Interviewer: The target is a resolvase/invertase-type recombinase catalytic domain-containing protein: MVSGEVSSGQGSGRRPLRVAIAARVSTKEKEQDPETQLRPLREHVARQENAELIGEFVDRASADDLRGRREWRRLLELAQARQVDLIVVWRLDRAFRSVLDGAQTLKQLRAWGCGLRSLQEPWIDTTTPFGEALFYITVAWAQQG

The starting minibinder is: SMSEEEKQRQYILNKAIDALKYIIRVVKKAIKNSDGKARKRYKRMLKAAKRILKALEKGGKDKKELGSALMELISLQ

Predicted complex (target, then binder):
């Protein structure tokens, strides 16, 4: 294999995973650039065999501001309609204010056949049984008691 | 009766226990079907998973033990 050559003639019968990337930047920083998150996310999806980037969902809001997170809500609606197979975020705190807050949403995504993956917490990848298990163990660790 | 917060906490704990029991079954099968360095790695994974399960079945109260075992399992993946 030569450097820079990545062509593959694989026109298999398998459908590409429909992948959405999501980013969130603070409302307090006018100069925060969501491209810091989006660039590596796009590269991640582009490197995935049999995956298609179907959309980029960007909010300028705090994690707690659910009204201000219009793109996140729109993405969840698409997942509910079973139009998204995987959501990828830079870090979990771009999606949730905590892993505890995220547990209900992940239950919903699972019911809708949609996974969640974090690039900065690579053990958080609900597309595999191991990653899903590690997610729930991480949540259990984070809660008191 | 349990508060809504306690119900959610118990739900998470139960999901973690169920998922871990599945991991243990998968890892045990991998041990049986492997040898050499791979088998040694799977045995370490099994040990870590069992430590986590024990901690979770006690309510997850030993946060240090749970965290240590979780990080060991993550590192072996």
């Amino acid at each position: 294999m030569v450097s820079g050559e990545v062509s593959s003639g694989q026109g298999s019968g398998r459908r590409p995973l429909r992948v959405a990337i999501a980013a969130r930047v603070s409302t307090k920083e006018k100069e925060q650039d969501p491209e810091t998150q989006l660039r590596p996310l796009r590269e991640h999806v582009a490197r995935q065999e049999n995956a298609e980037l179907i959309g980029e969902f960007v909010d300028r809001a705090s994690a707690d501001d659910l009204r201000g997170r219009r793109e996140w809500r729109r993405l969840l609606e698409l997942a509910q309609a079973r139009q998204v197979d995987l959501i990828v975020v830079w870090r979990l705190d771009r999606a949730f204010r905590s892993v505890l807050d995220g547990a209900q949403t992940l239950k919903q995504l699972r019911a809708w056949g949609c996974g969640l993956r974090s690039l900065q917490e690579p053990w958080i990848d609900t597309t595999t049984p191991f990653g899903e298990a590690l997610f729930y163990i991480t949540v259990a660790w984070a809660q008191q008691g | 009766s349990m508060s809504e917060e306690e119900k959610q906490r118990q739900y998470i704990l139960n999901k973690a226990i169920d998922a871990l029991k599945y991991i243990i079954r998968v890892v045990k099968k991998a041990i049986k079907n492997s040898d050499g360095k791979a088998r040694k790695r799977y045995k370490r994974m099994l040990k870590a998973a069992k430590r986590i399960l024990k901690a979770l079945e006690k309510g997850g109260k030993d946060k240090k033990e749970l965290g240590s075992a979780l990080m060991e399992l993550i590192s072996l993946q």

Designer: All structures and binding effects discussed here are computed predictions, with no experimental measurement behind them.

Interviewer: The first trial is I52F/K63E. Binder I52 rests against target I137, while K63 contacts target W141 and hydrogen-bonds to it through the backbone. What happens?

Designer: The pair is predicted to be neutral, so the starting design remains the reference. F52 additionally reaches target W141, and E63 adds a hydrogen bond to target G145. Contacts lost elsewhere may offset these gains.

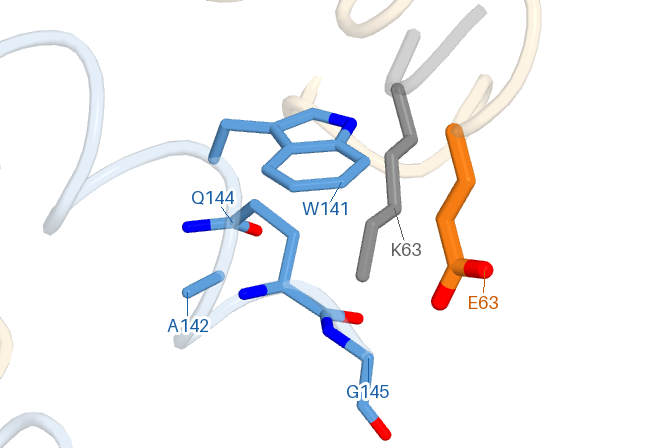
K63E beside target W141, A142, Q144 and G145, with the old side chain gray, the new orange and target residues blue. These views use one predicted model apiece and draw its polar contacts as dashes; the text goes by what most predictions agree on, which may be fewer bonds.

Interviewer: What about K15H/L20A, in the binder's first helix? K15 touches target Y136 near R110, and L20 grazes target I137.

Designer: This is predicted to bind far better and becomes the reference. H15 keeps the Y136 contact, and binder A19 now meets I137. Histidine probably eases repulsion from the positive R110, and alanine may let the helix settle, but their contributions cannot be separated.

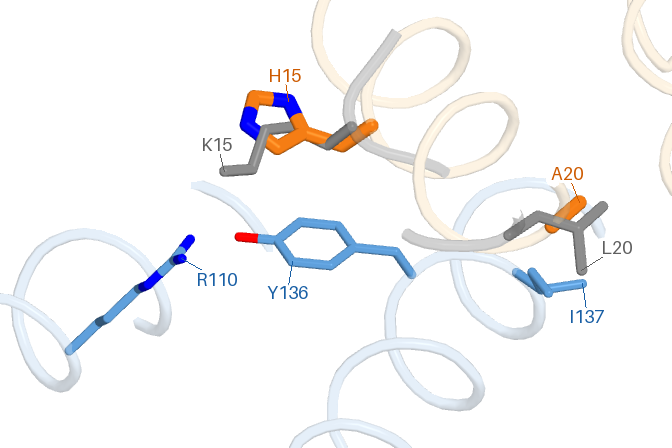
K15H/L20A with target R110, Y136 and I137.

Interviewer: Next is Y11K/Y22E. Y11 brushes target A103, K107 and Y136, while Y22 lies against target P129.

Designer: The mutations are predicted to be very damaging. Neither new residue holds a steady contact. Losing the ring against proline may hurt, as may placing lysine near target K107.

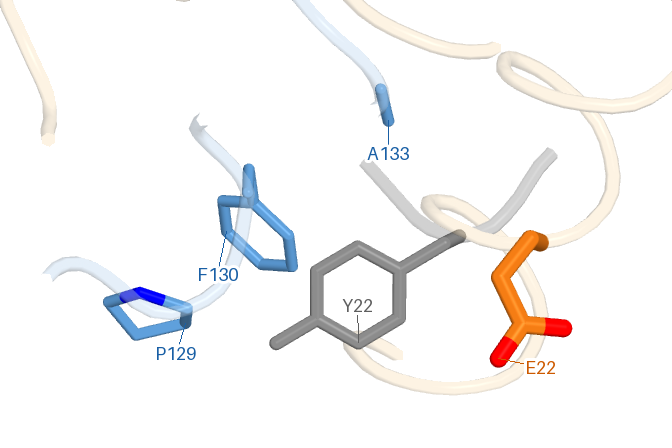
Y22E with target P129, F130 and A133.

Interviewer: And G60N/L70Y? Loop residue G60 skims target Q144, and L70, in the binder's third helix, contacts target I137 and T138.

Designer: That design is predicted to bind worse, although N60 hydrogen-bonds to target A140 and Q144, and Y70 to T138. Binder K63 loses a hydrogen bond to target W141, so the larger residues may disturb the fit.

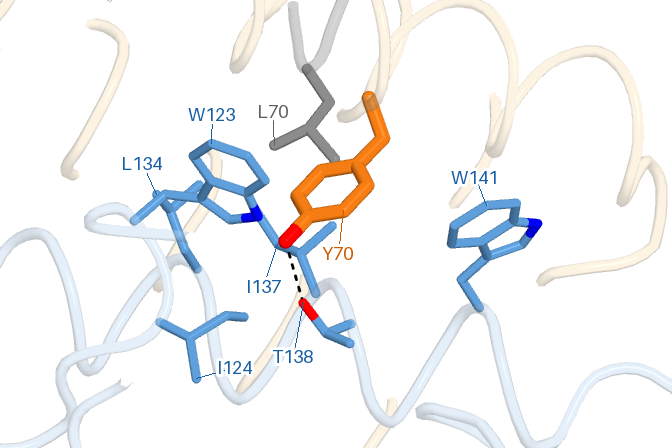
L70Y among target W123, I124, L134, I137, T138 and W141.

Interviewer: How does R9V/G67D fare? R9 contacts target Q143, with a backbone hydrogen bond, and G67 just reaches target W141.

Designer: It is predicted to weaken binding greatly. V9 keeps the contact without the bond, D67 presses against W141, and binder K63 loses its hydrogen bonds there. A carboxylate probably suits that aromatic surface poorly.

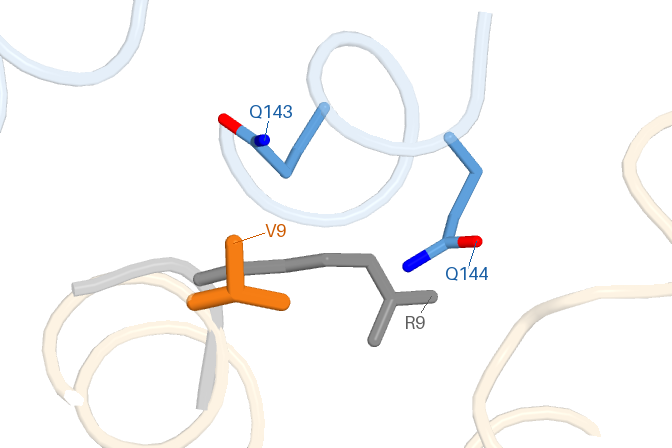
R9V with target Q143 and Q144.

Interviewer: Consider A19K/L70Y. A19 sits against target A133 and I137, and L70 against target I137 and T138.

Designer: The combination is predicted to be deleterious, despite a salt bridge from K19 to target E132 and a hydrogen bond from Y70 to T138. Both tyrosine trials hint that leucine fits better, though neither isolates it.

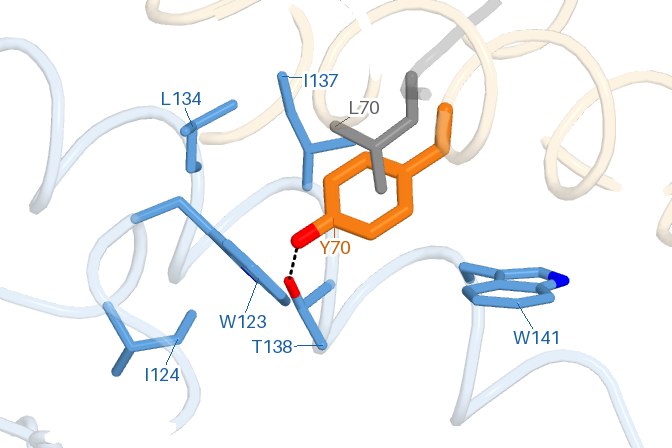
L70Y with target W123, I124, L134, I137, T138 and W141.

Interviewer: What of G60N/L73N? G60 lightly touches target Q144, and L73 meets target L134.

Designer: Much weaker binding is predicted. N60 stays marginal, and N73 has no steady partner. Breaking a hydrophobic leucine pairing is the likely cost.

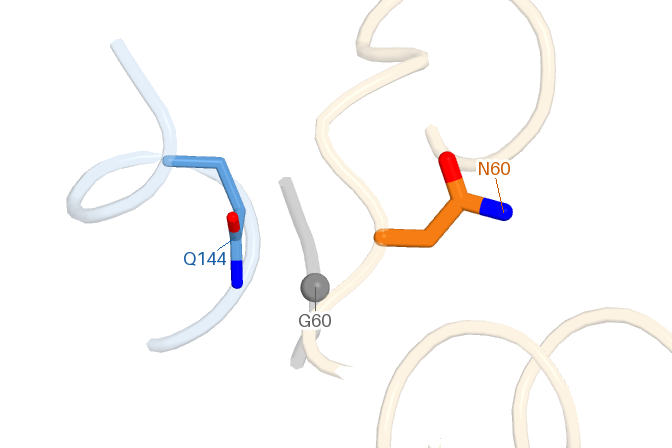
G60N beside target Q144.

Interviewer: Then R9T/Y22F, where R9 bonds to target Q143 and Y22 covers target P129?

Designer: These are predicted to be tolerated, leaving the reference unchanged. T9 still touches Q143 without the hydrogen bond, and F22 still covers P129. Neither that bond nor the tyrosine hydroxyl appears essential.

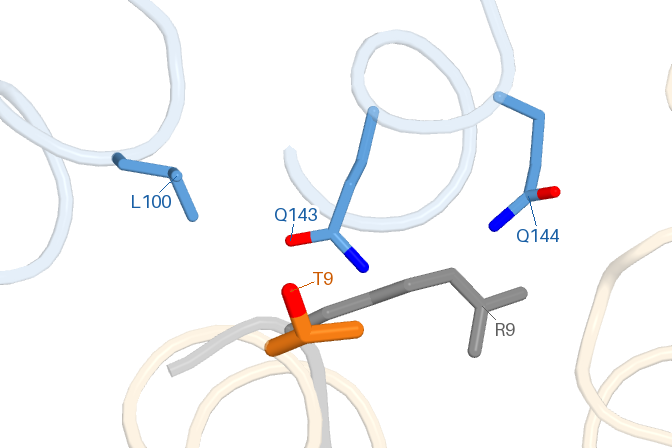
R9T with target L100, Q143 and Q144.

Interviewer: Now I12S/Q77M. I12 nestles among target L100, A103, V139, A140 and Q143, while the terminal Q77 touches target F130.

Designer: This is predicted to bind worse. M77 adds target W123 and L134, but S12 makes only a hydrogen bond to Q143, and binder Q8 and R9 lose contacts. Serine is probably too small and polar for this patch.

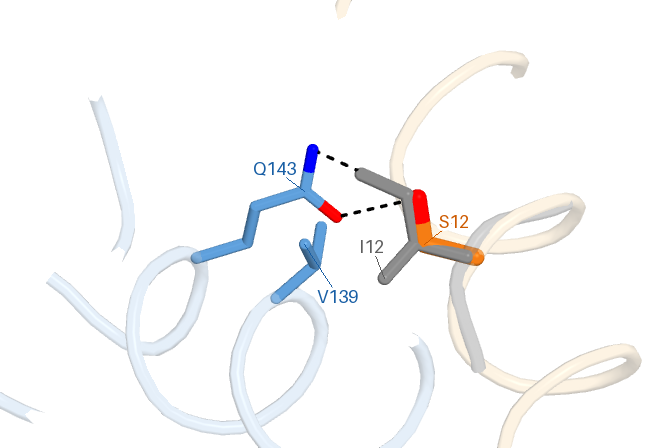
I12S with target V139 and Q143, the old binder laid onto the new pose.

Interviewer: What does L56S/I74V do? L56, in the binder's second helix, grazes target A140, and I74 leans on target W123.

Designer: It is predicted to be beneficial, and both mutations join the reference. S56 has no steady contact, V74 retains W123, and binder R9 gains a hydrogen bond to target Q144. The contacts do not clearly explain the gain.

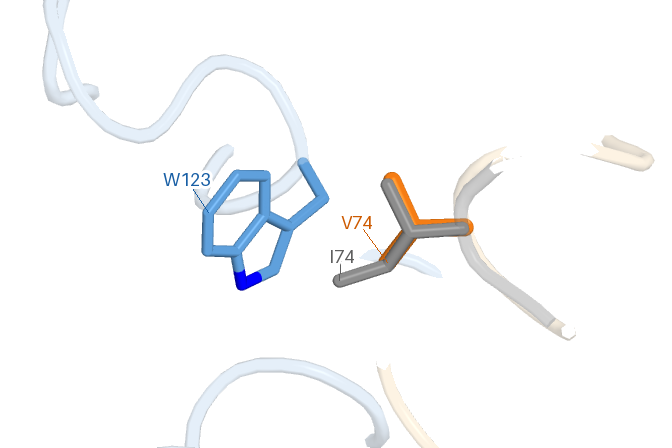
I74V beside target W123.

Interviewer: And I52V/K61G? I52 contacts target I137, while loop residue K61 brushes target Q144.

Designer: The effect is predicted to be neutral, so the reference stands. Both contacts persist, suggesting that valine suffices and the lysine contributes little.

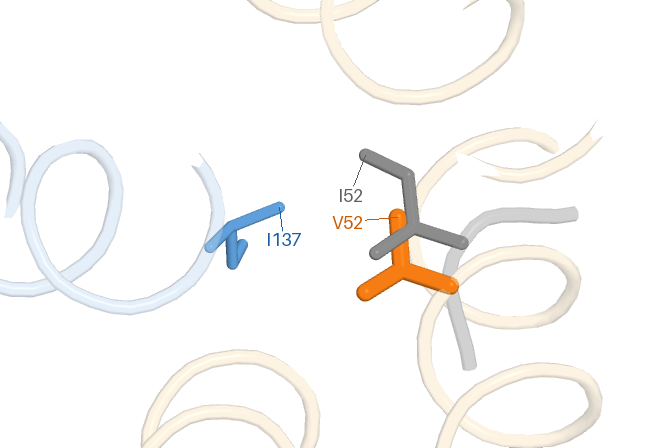
I52V beside target I137.

Interviewer: Take G59L/V74W. Loop residue G59 skims target Q144, and V74 meets target W123.

Designer: Together they are predicted to be highly deleterious. The complex cannot be modelled reliably, so the new contacts are unknown. Crowding by tryptophan or a strained loop is only a guess.

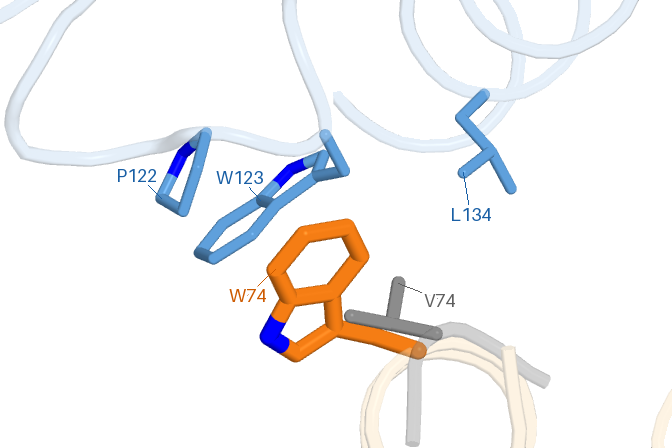
V74W with target P122, W123 and L134.

Interviewer: How about Y11D/A20I? Y11 lightly touches target L100, A103 and K107, as A20 does target I137.

Designer: Binding is predicted to weaken sharply. D11 only grazes K107, while I20 sits against I137. Position 20 may need a small residue, or tyrosine 11 may matter more than its faint contacts suggest.

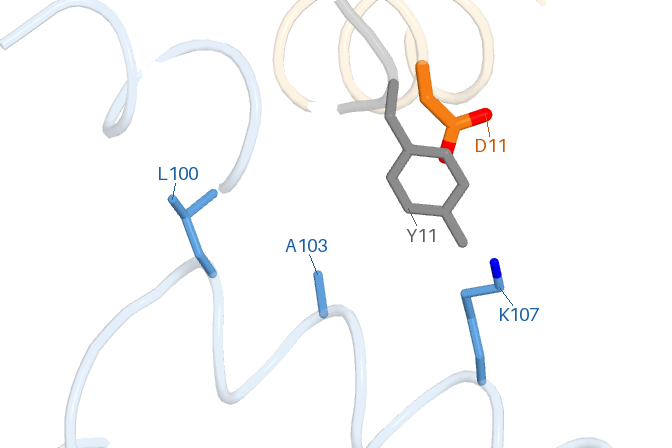
Y11D with target L100, A103 and K107.

Interviewer: Next comes A19P/I23V. A19 contacts target A133 and I137, and I23 contacts target F130 and A133.

Designer: This is predicted to be severely damaging. P19 adds target Y136, but V23 loses A133, binder H15 leaves Y136, and binder R9 loses its hydrogen bonds. Proline probably distorts the first helix.

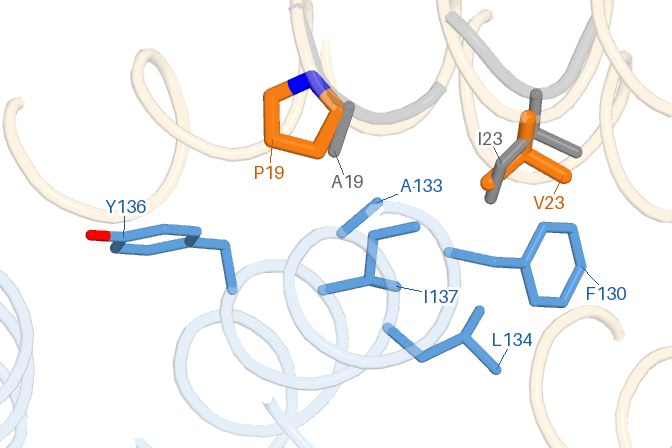
A19P/I23V with target F130, A133, L134, Y136 and I137.

Interviewer: And R9Y/A20G? R9 hydrogen-bonds to target Q143 and Q144, and A20 just reaches target I137.

Designer: The design is predicted to bind worse. Y9 touches both glutamines without those bonds, and G20 remains marginal. Since threonine appears tolerated at position 9, glycine loosening the helix is a plausible cause.

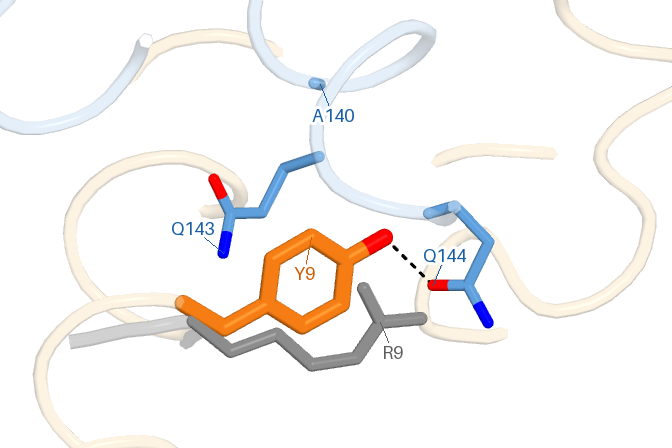
R9Y with target A140, Q143 and Q144.

Interviewer: What about I23M/K61V? I23 rests on target F130 and A133, and K61 grazes target Q144.

Designer: Far worse binding is predicted. M23 extends to target L134 and I137, while V61 hardly touches Q144. These contacts leave the loss unexplained.

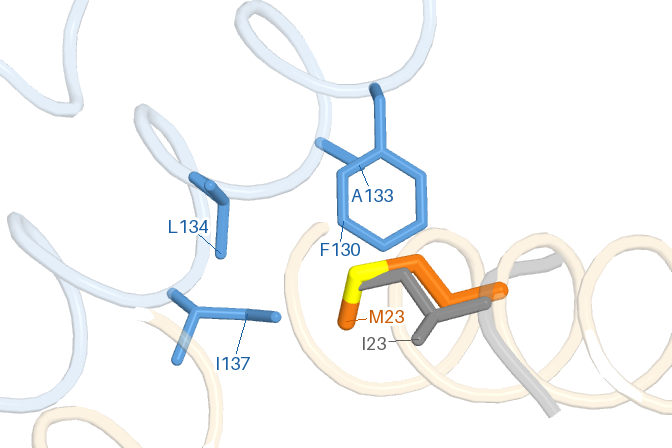
I23M with target F130, A133, L134 and I137.

Interviewer: Which design is best overall?

Designer: The one carrying K15H/L20A/L56S/I74V, predicted to bind far better than the start, with a confidently modelled interface: SMSEEEKQRQYILNHAIDAAKYIIRVVKKAIKNSDGKARKRYKRMLKAAKRILKASEKGGKDKKELGSALMELVSLQ

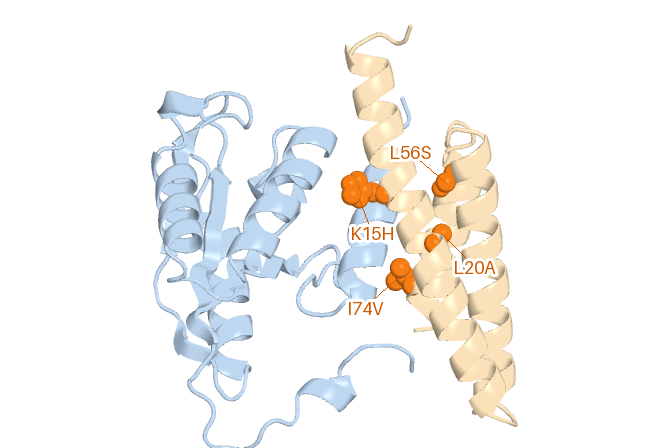
The final complex, with the target pale blue, the binder pale orange and side chains differing from the start as orange spheres.

Interviewer: What does this target want from a binder?

Designer: The predictions favor compact hydrophobic side chains along the target helix running from P129 to Q143. Binder I12 covers target V139 and A140, A19 and I23 meet target A133, L70 contacts target I137, and L73 pairs with target L134. Around these, they favor a ring at binder position 22, histidine at 15, alanine at 20, serine at 56 and valine at 74, while keeping Y11 and the backbone hydrogen bond from position 63 to target W141.

They disfavor small polar replacements at binder positions 12 and 73, charges at 11 and 67, large aromatics at 70 and 74, and proline or glycine within the first helix. Because the mutations come in pairs, each preference is an inference. Added contacts, even hydrogen bonds or a salt bridge, do not ensure stronger predicted binding.